# Side-chain substitutions in a minibinder against a Paenibacillus DUF4916 protein

The target was a DUF4916 domain-containing protein from Paenibacillus, possibly a single domain of it: MAPWIEAQMWDQVQSLVPIVCTDVLLVELDEEDNLLRIGLIWRATPHQGNKWCTVGGRLYYGETIGSGIRRQLSETLGERLTVTSPVHDGQPLYVAQYAPSAAPVSGFDAVDPRKHAIGLTYAVQVAGEIEPRNEALAFEWFKPERLPPAEEIGFDQQYVLNRCLKLL

The starting binder was an 86-residue miniprotein: SDEERARAAELEERADAMVYMLNRLADEADDESDLDNIETKLRQARELMAQLGEIGNAEKIAELQRAVQRLQERMHRIEREAELQR

Folding the sequences together gives this model.
């Protein structure tokens, strides 16, 4: 298991280097592999209250992308959930760049005021029971044509989600 | 105890989130493809109400029950419309 980083040390690390995160976009497909829904969590965000976000978080030192995806799903949605689609360490669906400030910077997709993050977004199908826990206060499926309004989406992920939907 | 206070606060926050979710679904669900998700949320809401009952939070139970009732009414409307389409 990856080591926990003490809070003061973590603050230093995330102020000095870009942080790699795995973002897990849960998807539900019909029998013809058409996208029916995406899954988001309702969670607290820095200074913005509760918002809809992807499942995700930082990748630990020494952790593969596949292990990170499975860990994030288990920690956030419970241990009765299994991944049913291929999960591999290869090409993500989308690579999102999160700026640590709201200042306009060419090439950034989104904002995380805590850090400069590189989000590797993977679309994942699951089976079993979804049991929101830890940072997830709730979980919901959304039809692609009825995503939450942008003001309810955390970290300005609306751009990332729209890009992912075009690629699915 | 501090642990009991923390759990009660967590359950209250989860109850608030569930009320929001149930009301959103009651407003937005519109056909048979929504029924499985509705049933899942109703089951989760009942489980949460049981946990709130263990700590005696009758006010949050009543809030959840009202939201559950709204969603059940929407679910029954969807079911009736689906029967008429057959």
């Amino acid at each position: 298991m990856a080591p926990w980083i003490e809070a003061q040390m973590w603050d230093q690390v995330q102020s000095l280097v870009p942080i790699v995160c795995t973002d897990v976009l849960l998807v539900e497909l019909d029998e013809e592999d058409n996208l029916l829904r995406i899954g988001l969590i309702w969670r607290a965000t820095p200074h913005q209250g509760n918002k809809w976000c992807t499942v995700g978080g930082r990748l630990y030192y020494g952790e593969t992308i596949g292990s990170g995806i499975r860990r994030q799903l288990s920690e956030t949605l419970g241990e009765r959930l299994t991944v049913t689609s291929p999960v591999h360490d290869g090409q993500p669906l989308y690579v999102a760049q999160y700026a640590p400030s709201a200042a306009p910077v060419s090439g950034f997709d989104a904002v995380d005021p805590r850090k400069h993050a590189i989000g590797l977004t993977y679309a994942v199908q699951v089976a079993g029971e979804i049991e929101p826990r830890n940072e997830a206060l709730a979980f919901e499926w959304f039809k692609p044509e009825r995503l939450p309004p942008a003001e309810e989406i955390g970290f300005d992920q609306q751009y990332v989600l729209n890009r992912c939907l075009k690629l699915l | 105890s501090d642990e009991e206070r923390a759990r009660a606060a967590e359950l209250e926050e989860r109850a608030d989130a569930m009320v929001y979710m149930l009301n959103r679904l009651a407003d937005e669900a519109d056909d048979e493809s929504d029924l499985d998700n509705i049933e899942t949320k109703l089951r989760q809401a009942r489980e949460l109400m049981a946990q709130l009952g263990e700590i005696g939070n009758a006010e949050k139970i009543a809030e959840l029950q009202r939201a559950v009732q709204r969603l059940q009414e929407r679910m029954h409307r969807i079911e009736r419309e689906a029967e008429l389409q057959r």

The site centred on the target's strand from Leu137 to Phe142, its flanking loops, and the nearby Trp42, Trp52 and Arg37. The binder met it with its first two helices and their connecting loop. All structures and outcomes here were computed by structure prediction, not measured. Each design was made from the best so far, the incumbent, and compared with it.

## Contacts along the central strand

The predicted binding call for Ala17Pro was a loss. The binder's Ala17, in the first helix, had rested against the target's Leu137, and the variant could not be placed with confidence. Proline lacks a backbone amide hydrogen and probably distorted the helix.

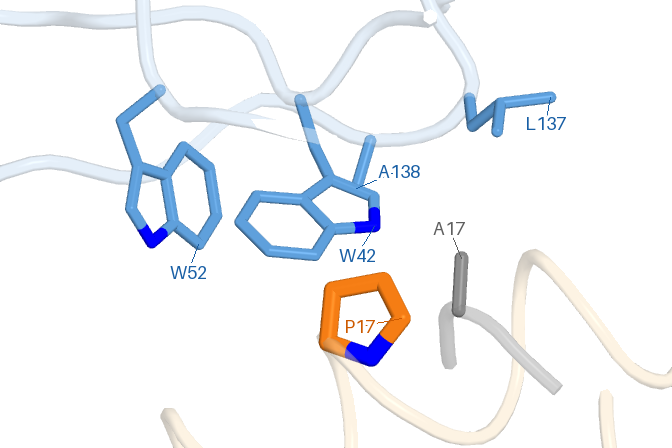
Ala17Pro near target Trp42, Trp52, Leu137 and Ala138, with the old side chain gray, the new one orange and target residues blue. Only one of the repeated predictions is pictured each time, with dashes for its possible hydrogen bonds; a bond that most other predictions lack is treated as absent in the text.

According to the structural model, Asn37His left binding about the same. In the second helix, the binder's Asn37 had hydrogen-bonded to target Glu140. Histidine instead bonded to target Glu28 and Arg37 and lay against Arg37 and Trp141. Elsewhere, binder Tyr20 left target Trp42 and binder Ser33 lost a hydrogen bond to Arg37, so gains and losses may have cancelled.

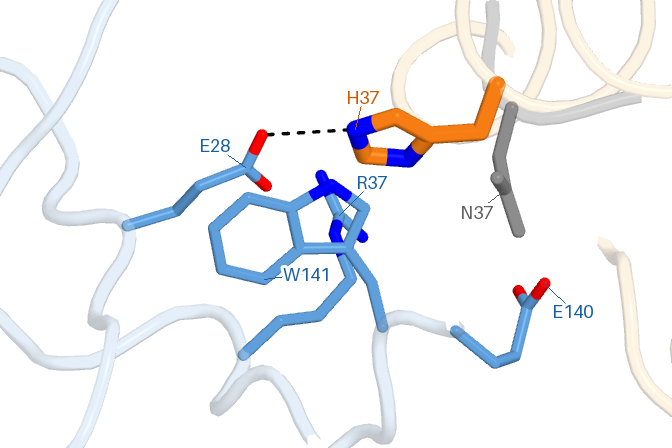
Asn37His with target Glu28, Arg37, Glu140 and Trp141.

The modelled interaction between the target and the Arg14Gln/Ser33Tyr variant suffered greatly. The binder's Arg14 had hydrogen-bonded to the backbone of target Ala136, and its Ser33, early in the second helix, to target Arg37. No reliable binding arrangement emerged, and the effects of shortening one side chain and enlarging the other could not be separated.

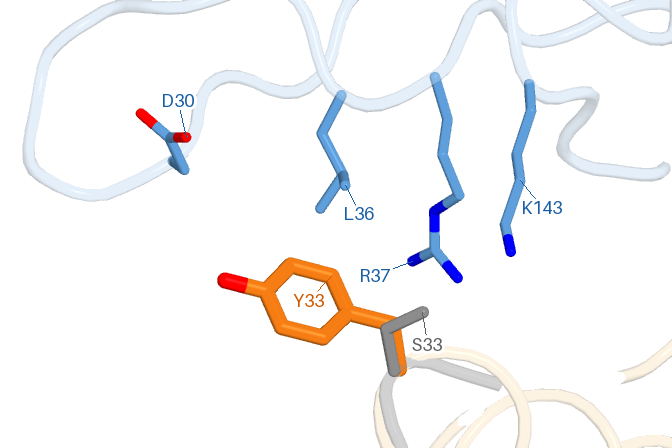
Ser33Tyr with target Asp30, Leu36, Arg37 and Lys143.

In silico, the Arg14Leu variant's affinity fell far below the incumbent's. Its placement was again uncertain. Leucine cannot hydrogen-bond through its side chain, and glutamine has less reach than arginine, so both results were consistent with a need for a long donor to the target's loop backbone.

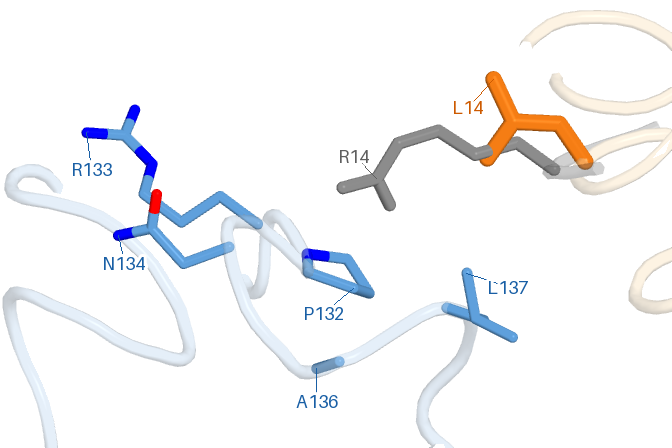
Arg14Leu with target Pro132, Arg133, Asn134, Ala136 and Leu137.

For Met21Val, the computed binding call was a large gain. In the first helix, methionine had contacted target Trp52 and Ala138. Valine kept only Trp52, while binder Arg24 gained a hydrogen bond to the backbone of target Trp141. The smaller hydrophobic side chain may have let the helix settle better against the strand. This design became the incumbent.

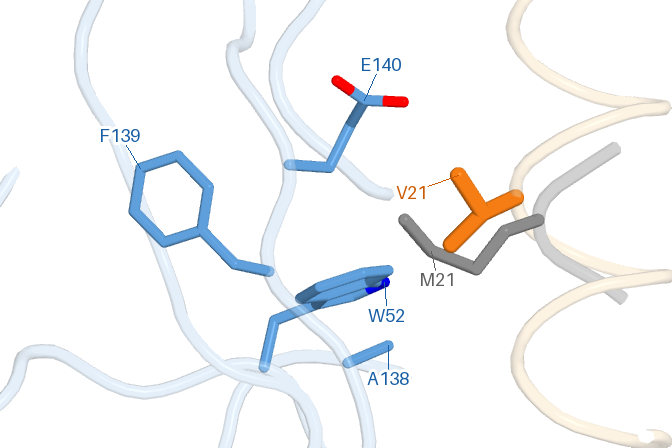
Met21Val with target Trp52, Ala138, Phe139 and Glu140.

## The surface around target Glu140 and Trp141

The structural model indicated weaker binding for Glu28Ser/Asn37Met. At the end of the binder's first helix, Ser28 preserved the backbone hydrogen bond to target Arg146. Methionine lay against Trp141, as asparagine did in the incumbent, but could not replace its bond to Glu140. Binder Arg24 and Ser33 also lost hydrogen bonds, and Arg14 left target Leu137. The depleted polar network offered a plausible cause, attributable to neither substitution alone.

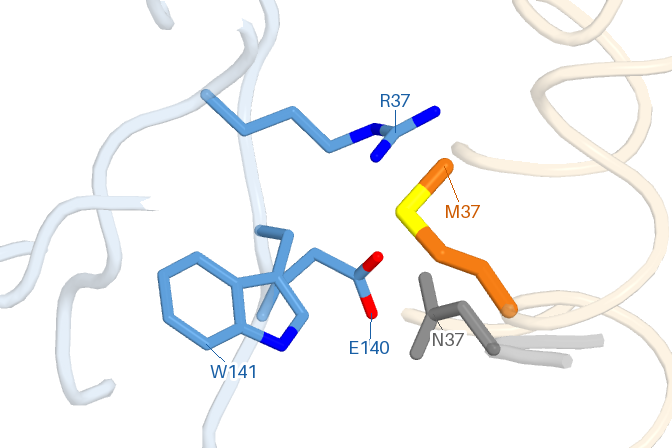
Asn37Met with target Arg37, Glu140 and Trp141.

When Asn37His was made on the Val21 incumbent, the predicted interaction suffered. Histidine retained the contact with target Trp141 but gave up the Glu140 hydrogen bond, this time forming none in exchange. Its effect apparently depended on the surrounding sequence.

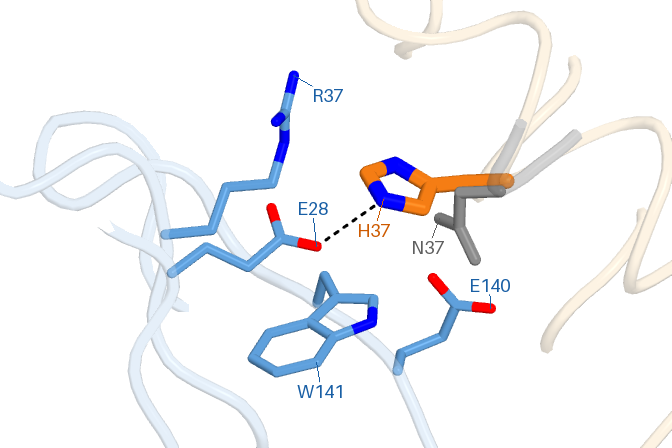
Asn37His with target Glu28, Arg37, Glu140 and Trp141.

The computed affinity of Leu25Gln/Asn37His improved over the incumbent's. Leu25, in the binder's first helix, had only grazed target Glu140, whereas glutamine lay against it and donated a hydrogen bond. His37 bonded to target Glu28 and rested on Arg37 and Trp141. Binder Arg14 gained a bond to the backbone of target Pro132, although Arg24 lost its bond to Trp141. Since histidine alone had been unfavorable, Gln25 appeared to make the difference, perhaps by taking over the Glu140 bond. Both substitutions were carried forward.

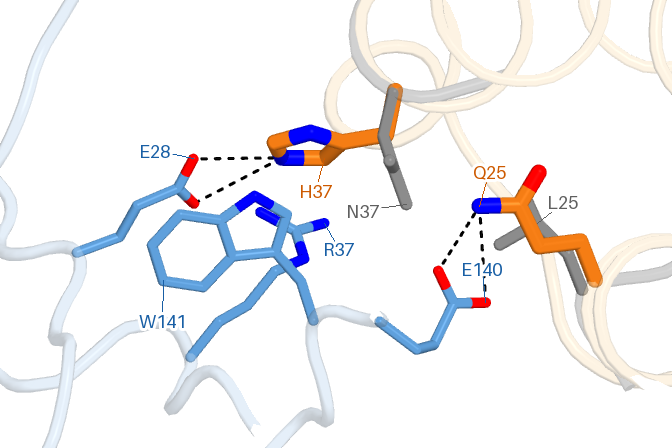
Asn37His and Leu25Gln with target Glu28, Arg37, Glu140 and Trp141.

Gln25His/His37Asp drew a predicted binding call of a loss. His25 reproduced glutamine's contacts with target Glu140. Asp37 formed a salt bridge with target Arg37 but abandoned Trp141 and Glu28. Binder Ser33 lost its bonds to Arg37, and binder Asp30 its salt bridge with target Lys143. The new charge pair seemingly did not repay these losses.

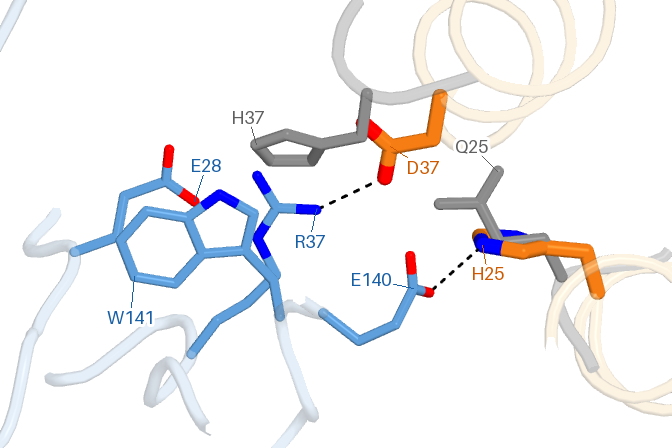
His37Asp and Gln25His with target Glu28, Arg37, Glu140 and Trp141.

## The face of the first helix

According to the model, Ala17Arg/Glu28Tyr decreased binding sharply. The binder's Arg17 reached target Trp42, Trp52 and Ala138 in place of Leu137. Tyr28 lay against target Arg146, its backbone bond shifting to Lys143. Meanwhile, binder Tyr20 lost Trp42, and Arg14 lost its bonds to the Pro132 and Asn134 backbone. The added bulk may have displaced these neighbours, though neither substitution was tested alone.

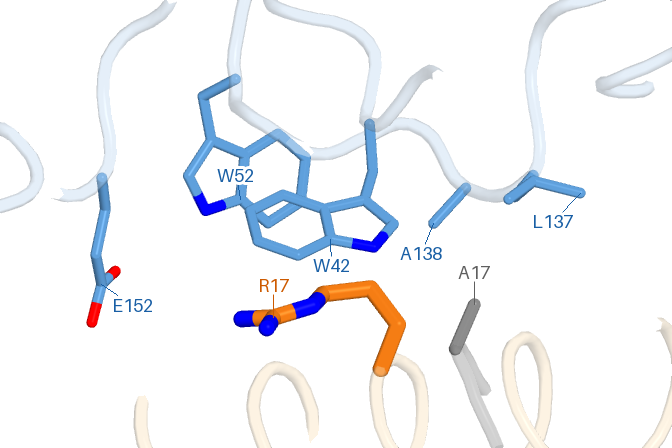
Ala17Arg with target Trp42, Trp52, Leu137, Ala138 and Glu152.

The predicted interaction between the target and the Gln25Arg variant was essentially unaffected. Arginine formed a salt bridge with target Glu140, but it approached the like-charged target Arg37, and binder Lys41 lost its own bridge to Glu140. One ion pair seemed simply to replace another, and Gln25 was retained.

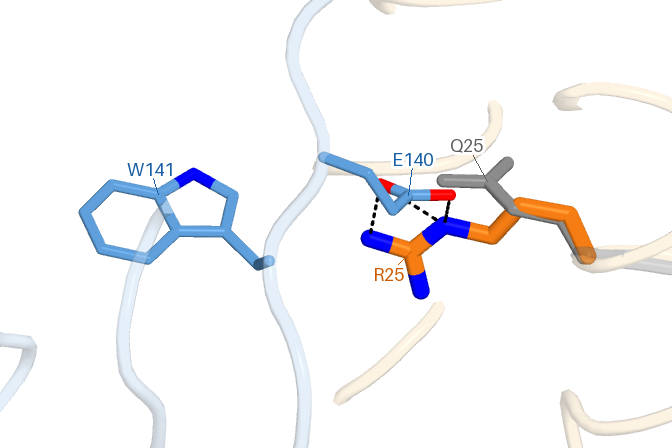
Gln25Arg with target Glu140 and Trp141.

In silico, Arg24Gln brought a steep decline in affinity. Both side chains lay against target Phe142, so the contacts did not explain the result. Arginine's positive charge may have mattered beside that aromatic ring and the acidic Glu140.

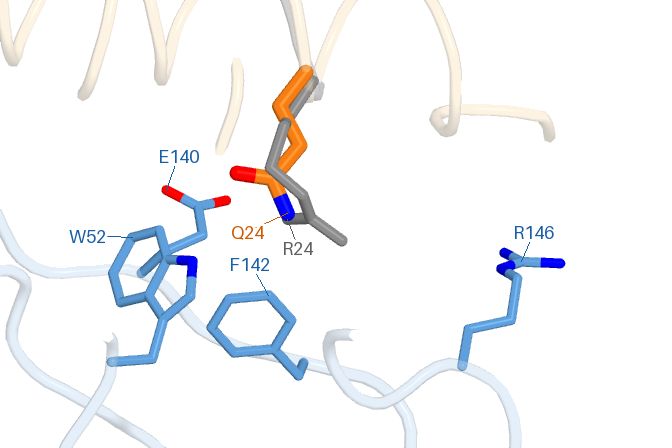
Arg24Gln with target Trp52, Glu140, Phe142 and Arg146.

## The loops flanking the strand

The modelled binding call for Gln44Glu was a loss. In the binder's second helix, Gln44 had hydrogen-bonded to the backbone of target Ile130. Glutamate made only glancing contact, and the bridge from binder Lys41 to Glu140 disappeared. A carboxylate cannot donate to a backbone carbonyl, and its charge may have suited this glutamate-bearing loop poorly.

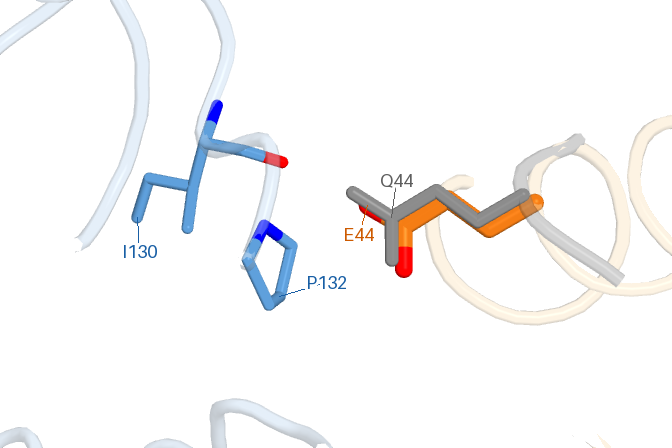
Gln44Glu with target Ile130 and Pro132.

The structural model predicted much weaker binding for Gln25Val/Glu28Asp. Valine scarcely reached target Glu140, which bonded to binder His37 instead. The binder's Asp28 made backbone bonds to target Lys143 and Arg146 and rested against the latter. Binder Arg14, however, lost target Asn134 and Leu137, and Ser33 lost a bond to Arg37. The pair may have shifted the binder at the expense of these outlying contacts.

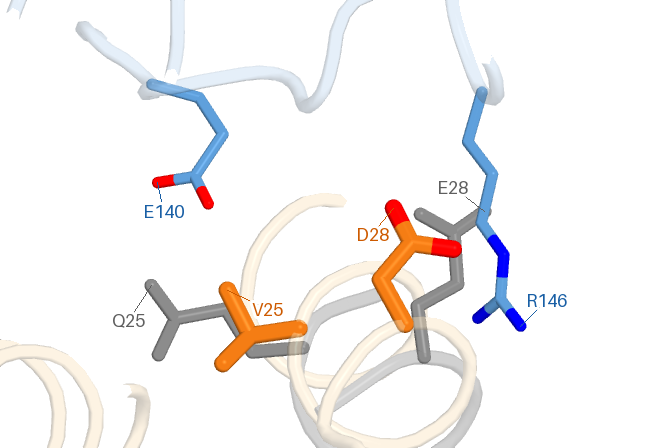
Glu28Asp and Gln25Val with target Glu140 and Arg146.

The computed interaction between the target and the Asp36Pro/Gln44Leu variant benefited. Binder position 36, in the second helix, made no persistent target contact before or after. Leu44 exchanged the Ile130 hydrogen bond for nonpolar contact with target Pro132. Binder Val21 gained Ala138 and His37 bonded to Trp141, while Gln25 left Glu140 and Ser33 lost its backbone bond to Arg37. Leucine plausibly suited the proline ring, but Pro36 could also have repositioned the helix. Both were kept.

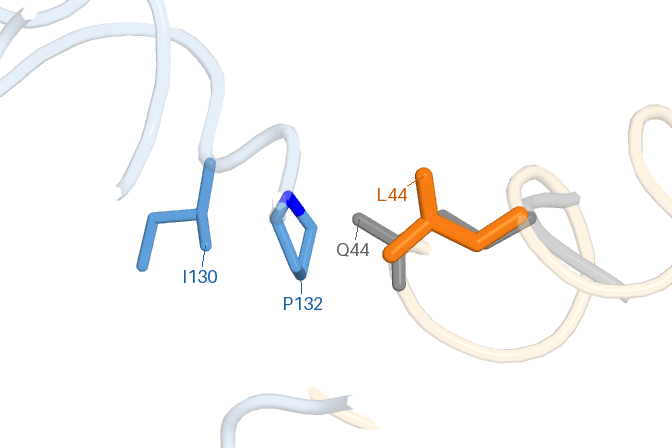
Gln44Leu with target Ile130 and Pro132.

## What the target favors

The best design carried Met21Val/Leu25Gln/Asp36Pro/Asn37His/Gln44Leu. Its interface was modelled with confidence, and its predicted binding far exceeded that of the start.

Its sequence was: SDEERARAAELEERADAMVYVLNRQADEADDESDLPHIETKLRLARELMAQLGEIGNAEKIAELQRAVQRLQERMHRIEREAELQR

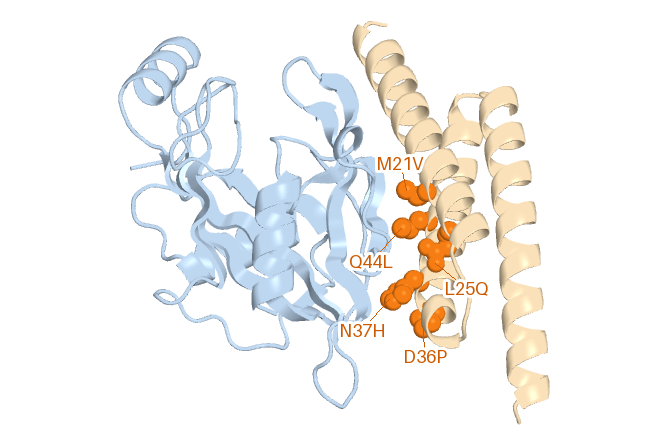
The final complex, with the target pale blue, the binder pale orange and side chains differing from the start as orange spheres.

In the binder's first helix, the predictions favored arginine at 14, reaching the target's Asn134 and Ala136 backbone, and at 24, beside Glu140 and Phe142. Between them, they favored small hydrophobic residues, Ala17 against Leu137 and Val21 against Trp52, with the unvaried Tyr20 on both tryptophans. Position 25 accommodated glutamine or arginine, although its Glu140 contact did not persist in the final model.

In the second helix, the predictions favored histidine at 37, against target Trp141, when accompanied by Gln25, and leucine at 44, against Pro132, when accompanied by Pro36. The unvaried binder residues Asp30 and Asp34 met the target's basic Arg37, Lys143 and Arg146, while Lys41 paired with Glu140.

The predictions disfavored replacing Arg14 or Arg24, proline at 17 and glutamate at 44. Tyrosine at 33, arginine at 17, valine at 25, methionine or aspartate at 37 and every replacement of binder Glu28 appeared only in unfavorable pairs, so the case against each was less certain.